Client: The target is an anti-sigma factor from Gordonia: MAERVSLVRHAIGDVLDDTAVPETSAVDLLLALDAMCSVIIQCSDESRPLTCQCTVGDTHARLRVTGHLVGDVELRRRGYAWRLLDSAVDGLTVASHDDGSVQLSGHKAHRSAD

The starting nanobody, numbered sequentially, is: QVQLVESGGGLVQPRGSLRLSCAASGFTINDYFVSWYRQAPGKEREMVSTILGSRGLKNYSDSVKGRFTISRDNAKNTVYLHMNSLKPEDTAVYYCNALHGGQTPWGQGTQVTVSS

Computed backbone of the complex, before any changes:
């Protein structure tokens, strides 16, 4: 699972390189991607895949990671990975569904380096 | 077994320099975000610097920007924190950690003491 996060990170990084997203925003988005994956993996079944999506708009980029939690477990909104995630994005939302799926969504405004 | 081990701390005078090492085993350090943290007595652990070697990405907290440099040596599977212009407020235990499918276990850390 962890090794596959590295592959997804590389792919998302390549997509961001092809956009107008400032380098500083790209760093935070990639850190957020890894943190989102980490938060979900801690509560997930190793056999279920993660789905990662990145959407780049005119003023913001948006990142979404979808996974499946084991049983009745809820995401923990605390700890190292959560704090990194919360600090890396401008906004963060969590959605849970009856089929056991969970989505973490974050967005980042385009900012140029000072 | 995935593990990170910190070393290189010590006692230095103000405006001095140190280099800390973060040696990884069980995974390739270049492929993951690796971060340095510090914790002063009575304070929460705070992030100092982060590196993603595979993409050449580096970030620093405002309190250390311009004074500290993070780097890696892939042959040794090690990340370094080069600390310059040290101040008494940099006194802390320094830890490294990585996002490897979850947070790697915290190590013992390495003590940095900047004398007054």
């Amino acid at each position: 699972m962890a090794e596959r996060v590295s592959l997804v990170r590389h792919a998302i990084g390549d997509v961001l390189d092809d956009t107008a997203v400032p380098e500083t925003s790209a760093v935070d988005l990639l850190l957020a991607l890894d943190a989102m994956c980490s938060v979900i993996i801690q509560c997930s079944d190793e056999s279920r895949p993660l789905t990662c999506q990145c959407t780049v708009g005119d003023t913001h980029a948006r990142l979404r990671v979808t996974g499946h939690l084991v049983g009745d477990v809820e995401l923990r909104r605390r700890g190292y990975a959560w704090r990194l995630l919360d600090s890396a994005v401008d906004g963060l939302t969590v959605a849970s569904h009856d089929d056991g799926s969970v989505q973490l969504s974050g967005h980042k405004a385009h900012r140029s380096a000072d | 077994q995935v593990q990170l081990v910190e070393s290189g701390g010590g006692l230095v005078q103000p405006r001095g320099s140190l280099r800390l090492s973060c040696a990884a085993s069980g995974f390739t350090i270049n492929d993951y975000f690796v971060s340095w943290y510090r914790q002063a007595p009575g304070k929460e652990r705070e992030m100092v610097s982060t590196i993603l070697g595979s993409r050449g990405l580096k970030n620093y907290s405002d309190s250390v920007k311009g004074r500290f440099t993070i780097s890696r040596d892939n042959a040794k599977n090690t990340v370094y924190l080069h600390m310059n212009s040290l101040k008494p407020e940099d006194t802390a235990v320094y830890y490294c950690n990585a996002l490897h499918g979850g947070q790697t276990p915290w190590g013992q850390g390495t003590q940095v003491t900047v004398s007054s």

Consultant: All structures and binding outcomes here are computed predictions, not measurements.

Client: The first design changes binder F33, which rests against target L30, L31 and D34, and binder H100, which touches target A2. If I introduce F33G and H100Q, does binding go down?

Consultant: Yes, predicted binding drops sharply, with no reliable placement on the target. Losing the phenyl ring may leave a hydrophobic gap, though either substitution could be responsible. The starting nanobody remains the template, the best design so far, on which the next is built.

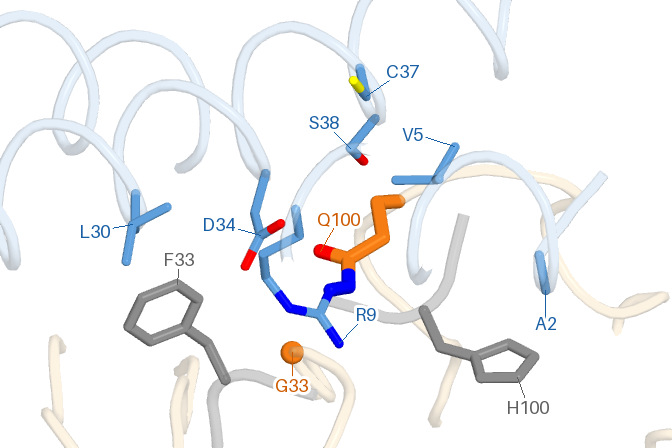
F33G and H100Q, with old side chains gray, new ones orange, and target residues including A2, L30 and D34 blue. Here and below, any dashes link polar atoms that lie close in one sampled model; a bond that most other predictions lack is treated as absent in the text.

Client: Binder Q103, in CDR3, lies against target Y80. Briefly: Q103K and binding?

Consultant: Essentially no predicted effect, so the template stays. Lysine makes no lasting contact, suggesting that the glutamine's packing contributes little.

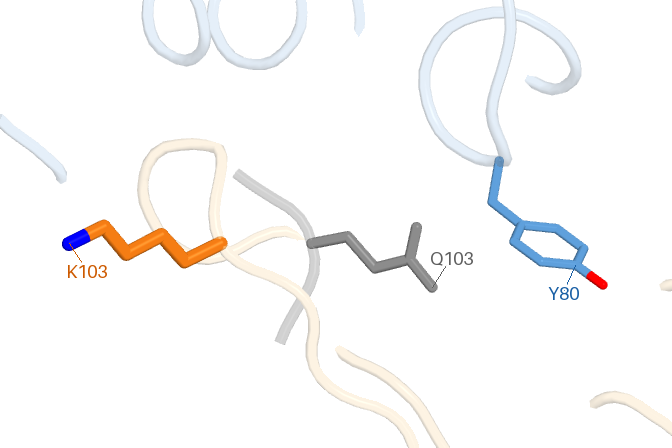
Q103K with target Y80.

Client: In CDR1, the backbone of binder D31 hydrogen-bonds to target R9. Is D31W an improvement or a regression?

Consultant: A large predicted regression, and we keep aspartate. No dependable complex emerges. A bulky, neutral indole probably suits the surroundings of that arginine less than a small, negative carboxylate does.

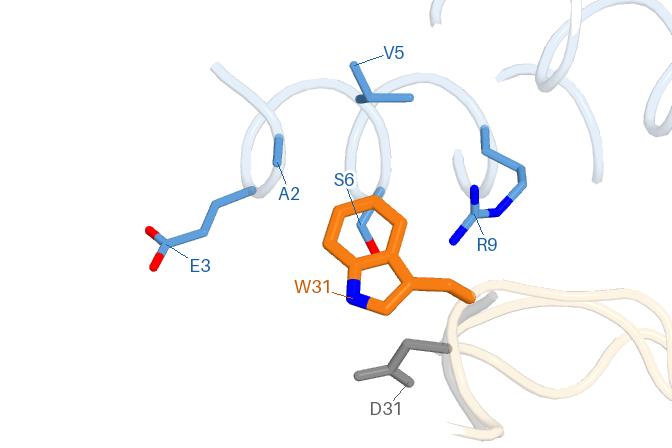
D31W with target residues including V5, S6 and R9.

Client: Binder L52 touches target R9, while binder L99 meets target D34, A35 and L84. Rate L52Y with L99D as positive, negative or null for affinity.

Consultant: Strongly negative, by prediction, so neither is kept. The binding arrangement becomes uncertain. Aspartate would put a charge beside target D34 and hydrophobic L84, and tyrosine might crowd its site, but their effects cannot be separated.

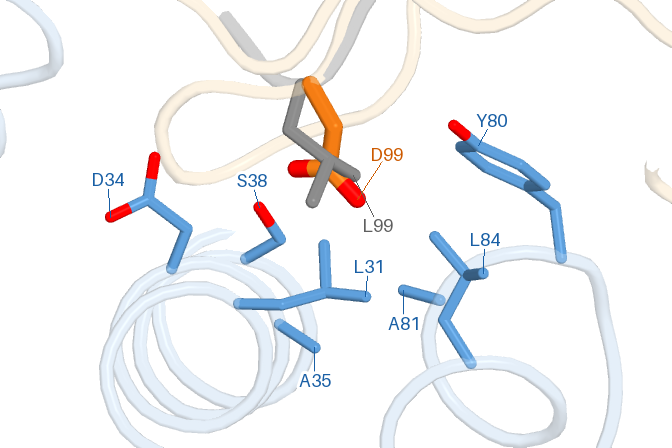
L99D laid onto the earlier design's pose, with target residues including D34, A35 and L84.

Client: Back to binder Q103, against target Y80. In your view, is Q103E a gain or a loss for binding?

Consultant: Seemingly a wash in the predictions, so glutamine stays. Glutamate keeps the packing and hydrogen-bonds to the backbone of target Y80 and A81. The cost of stripping water from its charge may cancel that benefit.

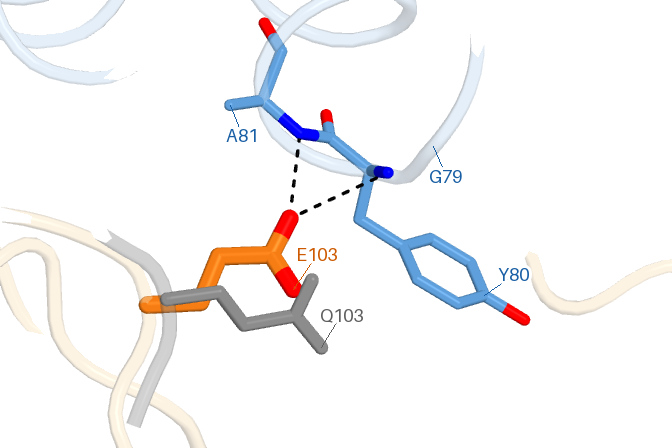
Q103E with target G79, Y80 and A81.

Client: Binder L99, in CDR3, sits against target D34, A35 and L84. Is L99Y predicted to strengthen or weaken binding?

Consultant: Predicted to strengthen it, and this becomes the template. Tyrosine keeps those contacts, reaches target L31 and Y80, and hydrogen-bonds to target S38. Its ring plausibly fills the space between the helices more fully.

Elsewhere, binder L52 shifts from target R9 to L30, and binder K58 and N59 pick up target E23 and T24, respectively. Binder M47 loses target L84, and binder H100 loses target A2.

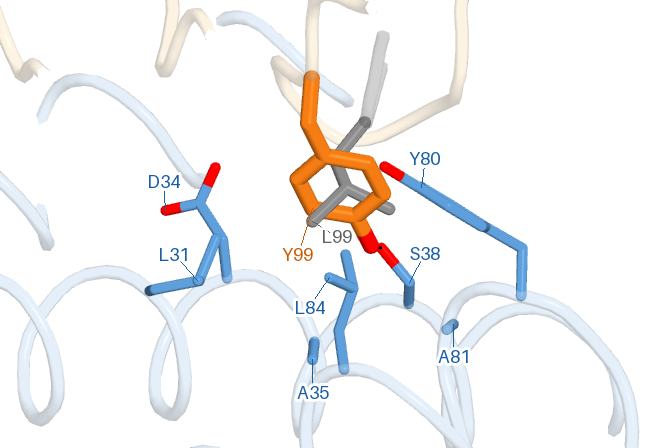
L99Y with target residues including L31, S38, Y80 and L84.

Client: Binder H100 now hydrogen-bonds to target R9. So if I introduce H100M, does binding go down?

Consultant: Yes, it drops steeply in the prediction, and the template stands. The nanobody has no convincing position on the target. Methionine is long and a poor hydrogen-bond partner, likely a mismatch for this polar spot.

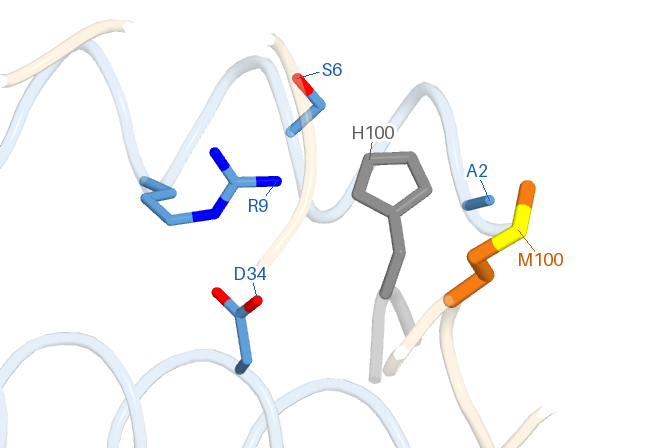
H100M with target A2, S6, R9 and D34.

Client: Binder D31 now forms a salt bridge with target R9 and hydrogen bonds with S6 and H10. Binder S54 grazes that same histidine. Briefly: D31P plus S54T, and binding?

Consultant: The pair is predicted to impair it badly and is dropped. No trustworthy pose results. Proline removes the carboxylate and constrains the CDR1 backbone, a plausible cause, although S54T may contribute.

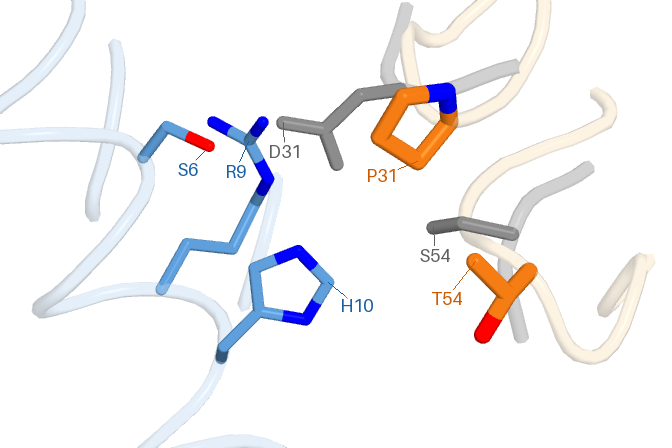
D31P and S54T laid onto the earlier design's pose, with target S6, R9 and H10.

Client: The backbone of binder G101 hydrogen-bonds to target S38, and binder Q103 still touches target Y80. Is G101E with Q103I an improvement or a regression over the template?

Consultant: A major computed regression, so both are discarded. The complex is too uncertain to assign contacts. Glutamate might be repelled by target D34 or restrict the loop, but the isoleucine could also matter.

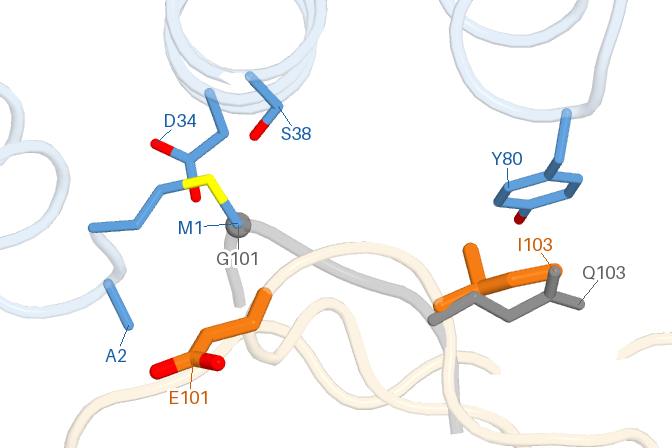
G101E and Q103I with target residues including D34, S38 and Y80.

Client: Binder S54 skims target H10, while binder Y99 contacts target L31, D34, A35, S38, Y80 and L84. How do you rate S54M with Y99L for affinity?

Consultant: Negative, most likely, as modelled, so the template holds. Methionine settles against target H10, but leucine gives up target L31, Y80 and the S38 hydrogen bond. Reversing the earlier tyrosine gain probably explains the decline, though the effect of S54M alone is unknown.

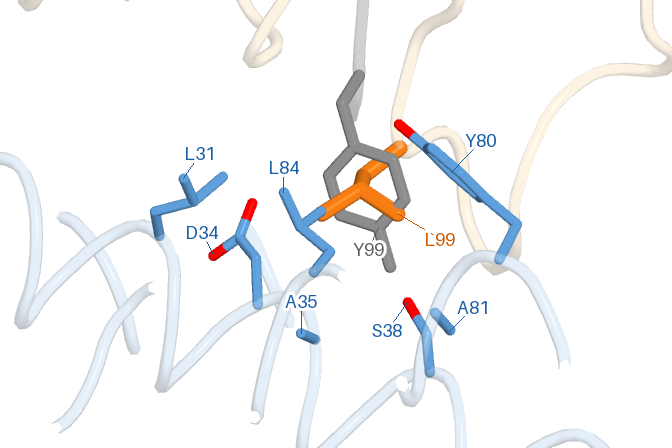
Y99L with target residues including L31, S38, Y80 and L84.

Client: Consider binder H100 again, with its hydrogen bond to target R9. Would you call H100N a gain or a loss?

Consultant: Seemingly a large gain in predicted binding, and it joins L99Y in the template. Asparagine only brushes target A2, R9 and D34, while binder L52 moves from target L30 back to R9. These contacts don't explain so large a gain. A compact polar side chain may simply fit more easily than histidine or methionine.

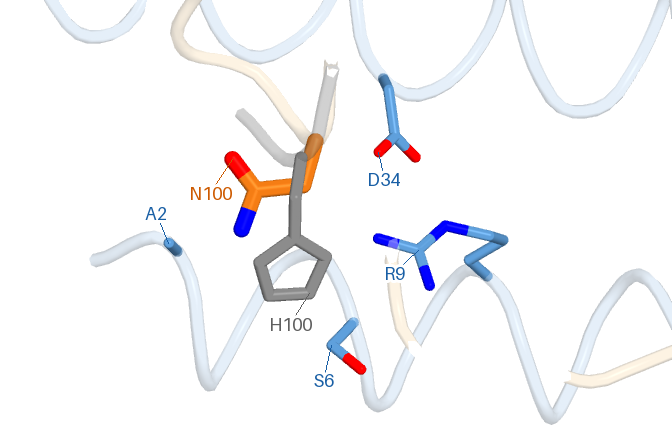
H100N with target A2, S6, R9 and D34.

Client: Binder Y99 still spans target L31, D34, A35, Y80 and L84 and hydrogen-bonds to S38. Is Y99M predicted to strengthen or weaken binding?

Consultant: Predicted to weaken it greatly, so tyrosine stays. Like leucine, methionine retains only target D34, A35 and L84. Nearby hydrogen bonds rearrange, and binder D31 loses its salt bridge to target R9. Neither aliphatic side chain appears to replace the broad ring and its hydroxyl.

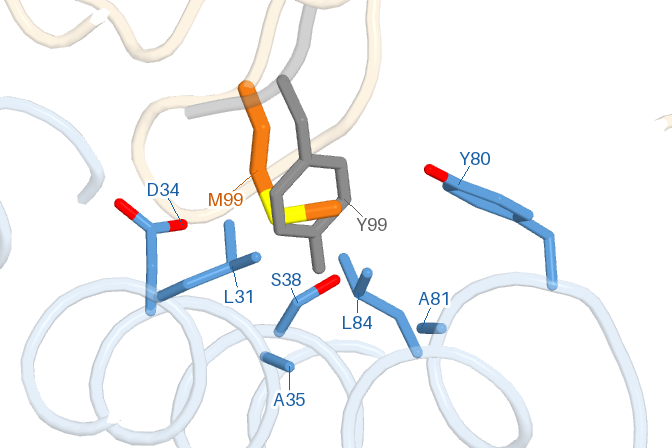
Y99M with target residues including D34, A35, Y80 and L84.

Client: Binder G101 now has only faint contact with target D34 and S38. If I introduce G101H, does binding go down?

Consultant: Yes, modelled binding drops, and glycine is retained. Histidine touches target A2, C37, S38 and I41 and hydrogen-bonds to S38, while binder N100 gains a hydrogen bond to target R9. The added contacts don't account for the loss; perhaps the loop needs glycine's backbone freedom.

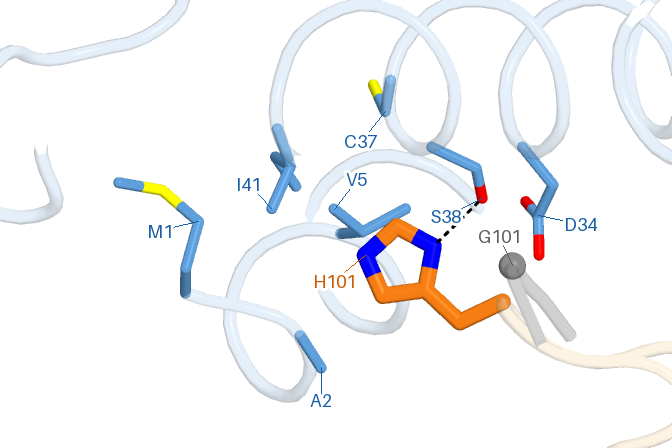
G101H with target residues including A2, C37, S38 and I41.

Client: Neither binder G53 in CDR2 nor T104 in CDR3 consistently touches the target. Briefly: G53V plus T104S, and binding?

Consultant: The pair improves predicted binding, and both enter the template. The valine makes no stable contact, but the serine lies against target Y80. Binder N97 gains packing and a hydrogen bond with that tyrosine as binder Q103 lets go. The smaller serine may let CDR3 settle around the ring, or valine may steady CDR2; neither can be credited alone.

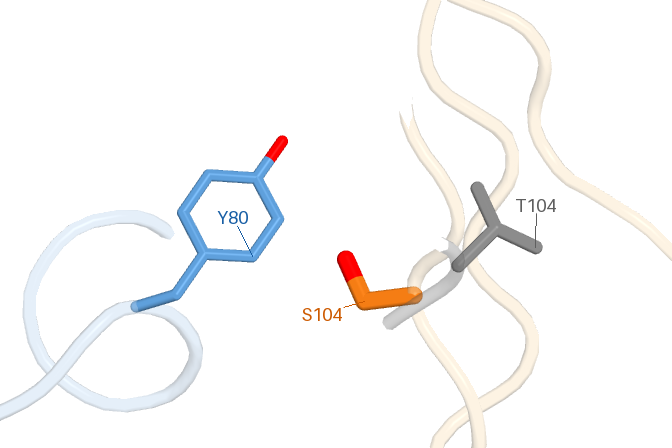
T104S with target Y80.

Client: Binder G102 just reaches target M1. For binding, is G102I an improvement or a regression?

Consultant: Neither; it is predicted to perform on par, leaving the template unchanged. Isoleucine nestles against target M1, A2, V5 and I41. Packing near a potentially mobile chain end may be worth little.

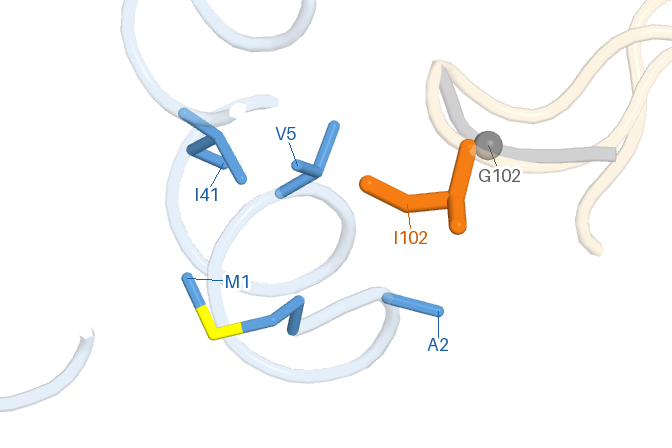
G102I with target M1, A2, V5 and I41.

Client: In CDR2, binder N59 lies against target T24 and V27 and hydrogen-bonds to D28. Rate N59V as positive, negative or null.

Consultant: Negative for predicted affinity, so asparagine stays. Valine preserves the local packing but cannot make the hydrogen bond, and binder F33 and L57 both lose target V27. The amide probably helps position the nanobody along this helix.

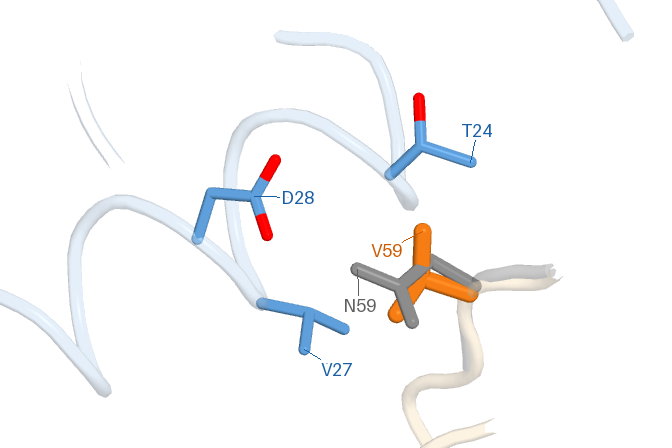
N59V with target T24, V27 and D28.

Client: Binder F33 now contacts target R9, V27, L30, L31 and D34, sharing R9 and L30 with binder L52. Is F33Y with L52S a gain or a loss?

Consultant: Seemingly a heavy loss in computed binding, and neither is adopted. No credible bound arrangement emerges. Both substitutions add polarity around target L30, and serine removes bulk, which may undermine the hydrophobic packing.

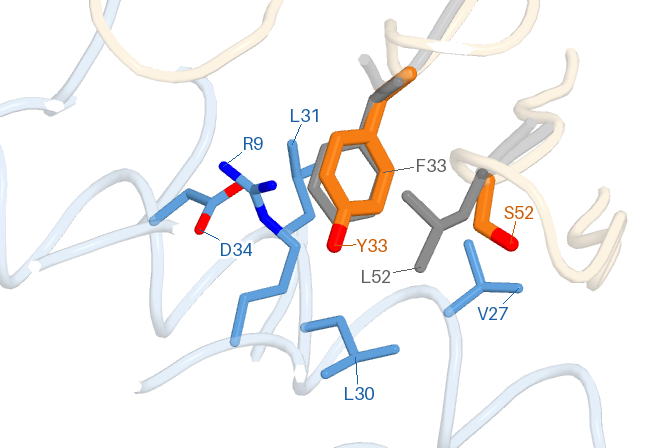
F33Y and L52S with target R9, V27, L30, L31 and D34.

Client: With binder F33 on that same patch, is F33Y alone predicted to strengthen or weaken binding?

Consultant: Predicted to weaken it, so phenylalanine remains. Tyrosine keeps the packing and adds hydrogen bonds to target D34 and the backbone of L30 and L31. These may not repay the cost of burying a hydroxyl. The milder decline suggests that L52S adds harm in the paired design.

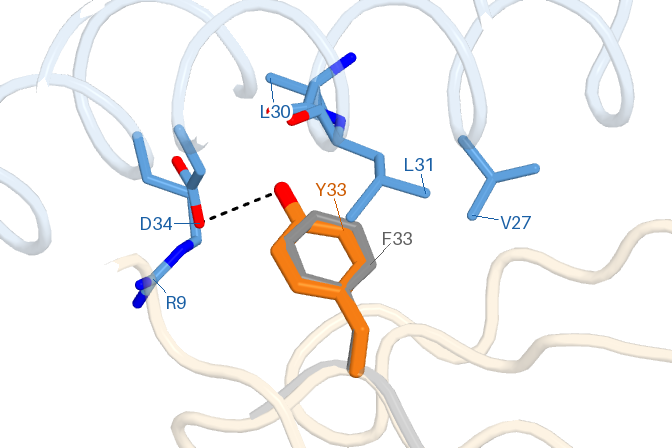
F33Y with target R9, V27, L30, L31 and D34.

Client: Which design comes out best overall?

Consultant: The one carrying G53V, L99Y, H100N and T104S, which has a confidently modelled interface and is predicted to bind far better than the start: QVQLVESGGGLVQPRGSLRLSCAASGFTINDYFVSWYRQAPGKEREMVSTILVSRGLKNYSDSVKGRFTISRDNAKNTVYLHMNSLKPEDTAVYYCNAYNGGQSPWGQGTQVTVSS

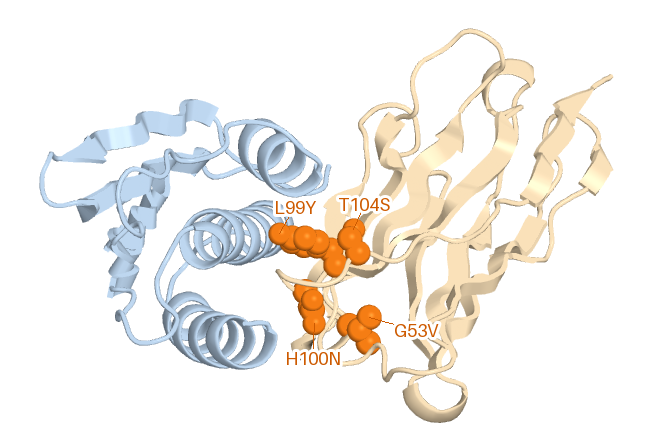
The final complex, with the target pale blue, the binder pale orange, and the G53V, L99Y, H100N and T104S side chains as orange spheres.

Client: What does this target want from a binder?

Consultant: The predictions favor two aromatic anchors on the binder: phenylalanine at 33 against target V27, L30 and L31, and tyrosine at 99 reaching from target L31 to Y80 and L84. Beside them, they favor hydrophobic leucine at 52 and compact polar residues: aspartate at 31 and asparagine at 100 near target R9, and asparagine at 59 for target D28.

Binder Y37, N97, S104 and W106 surround target Y80, with S104 and V53 supported only as a pair. Binder R55 forms salt bridges with target D14 and D17, though no substitution probes them.

The predictions disfavor aliphatic replacements at binder position 99, a hydroxyl on the ring at 33, methionine at 100 and bulk at 31 or 101. Extra contacts at 102 or 103 bring no clear computed benefit, so a side chain's fit appears to matter more than how much it touches.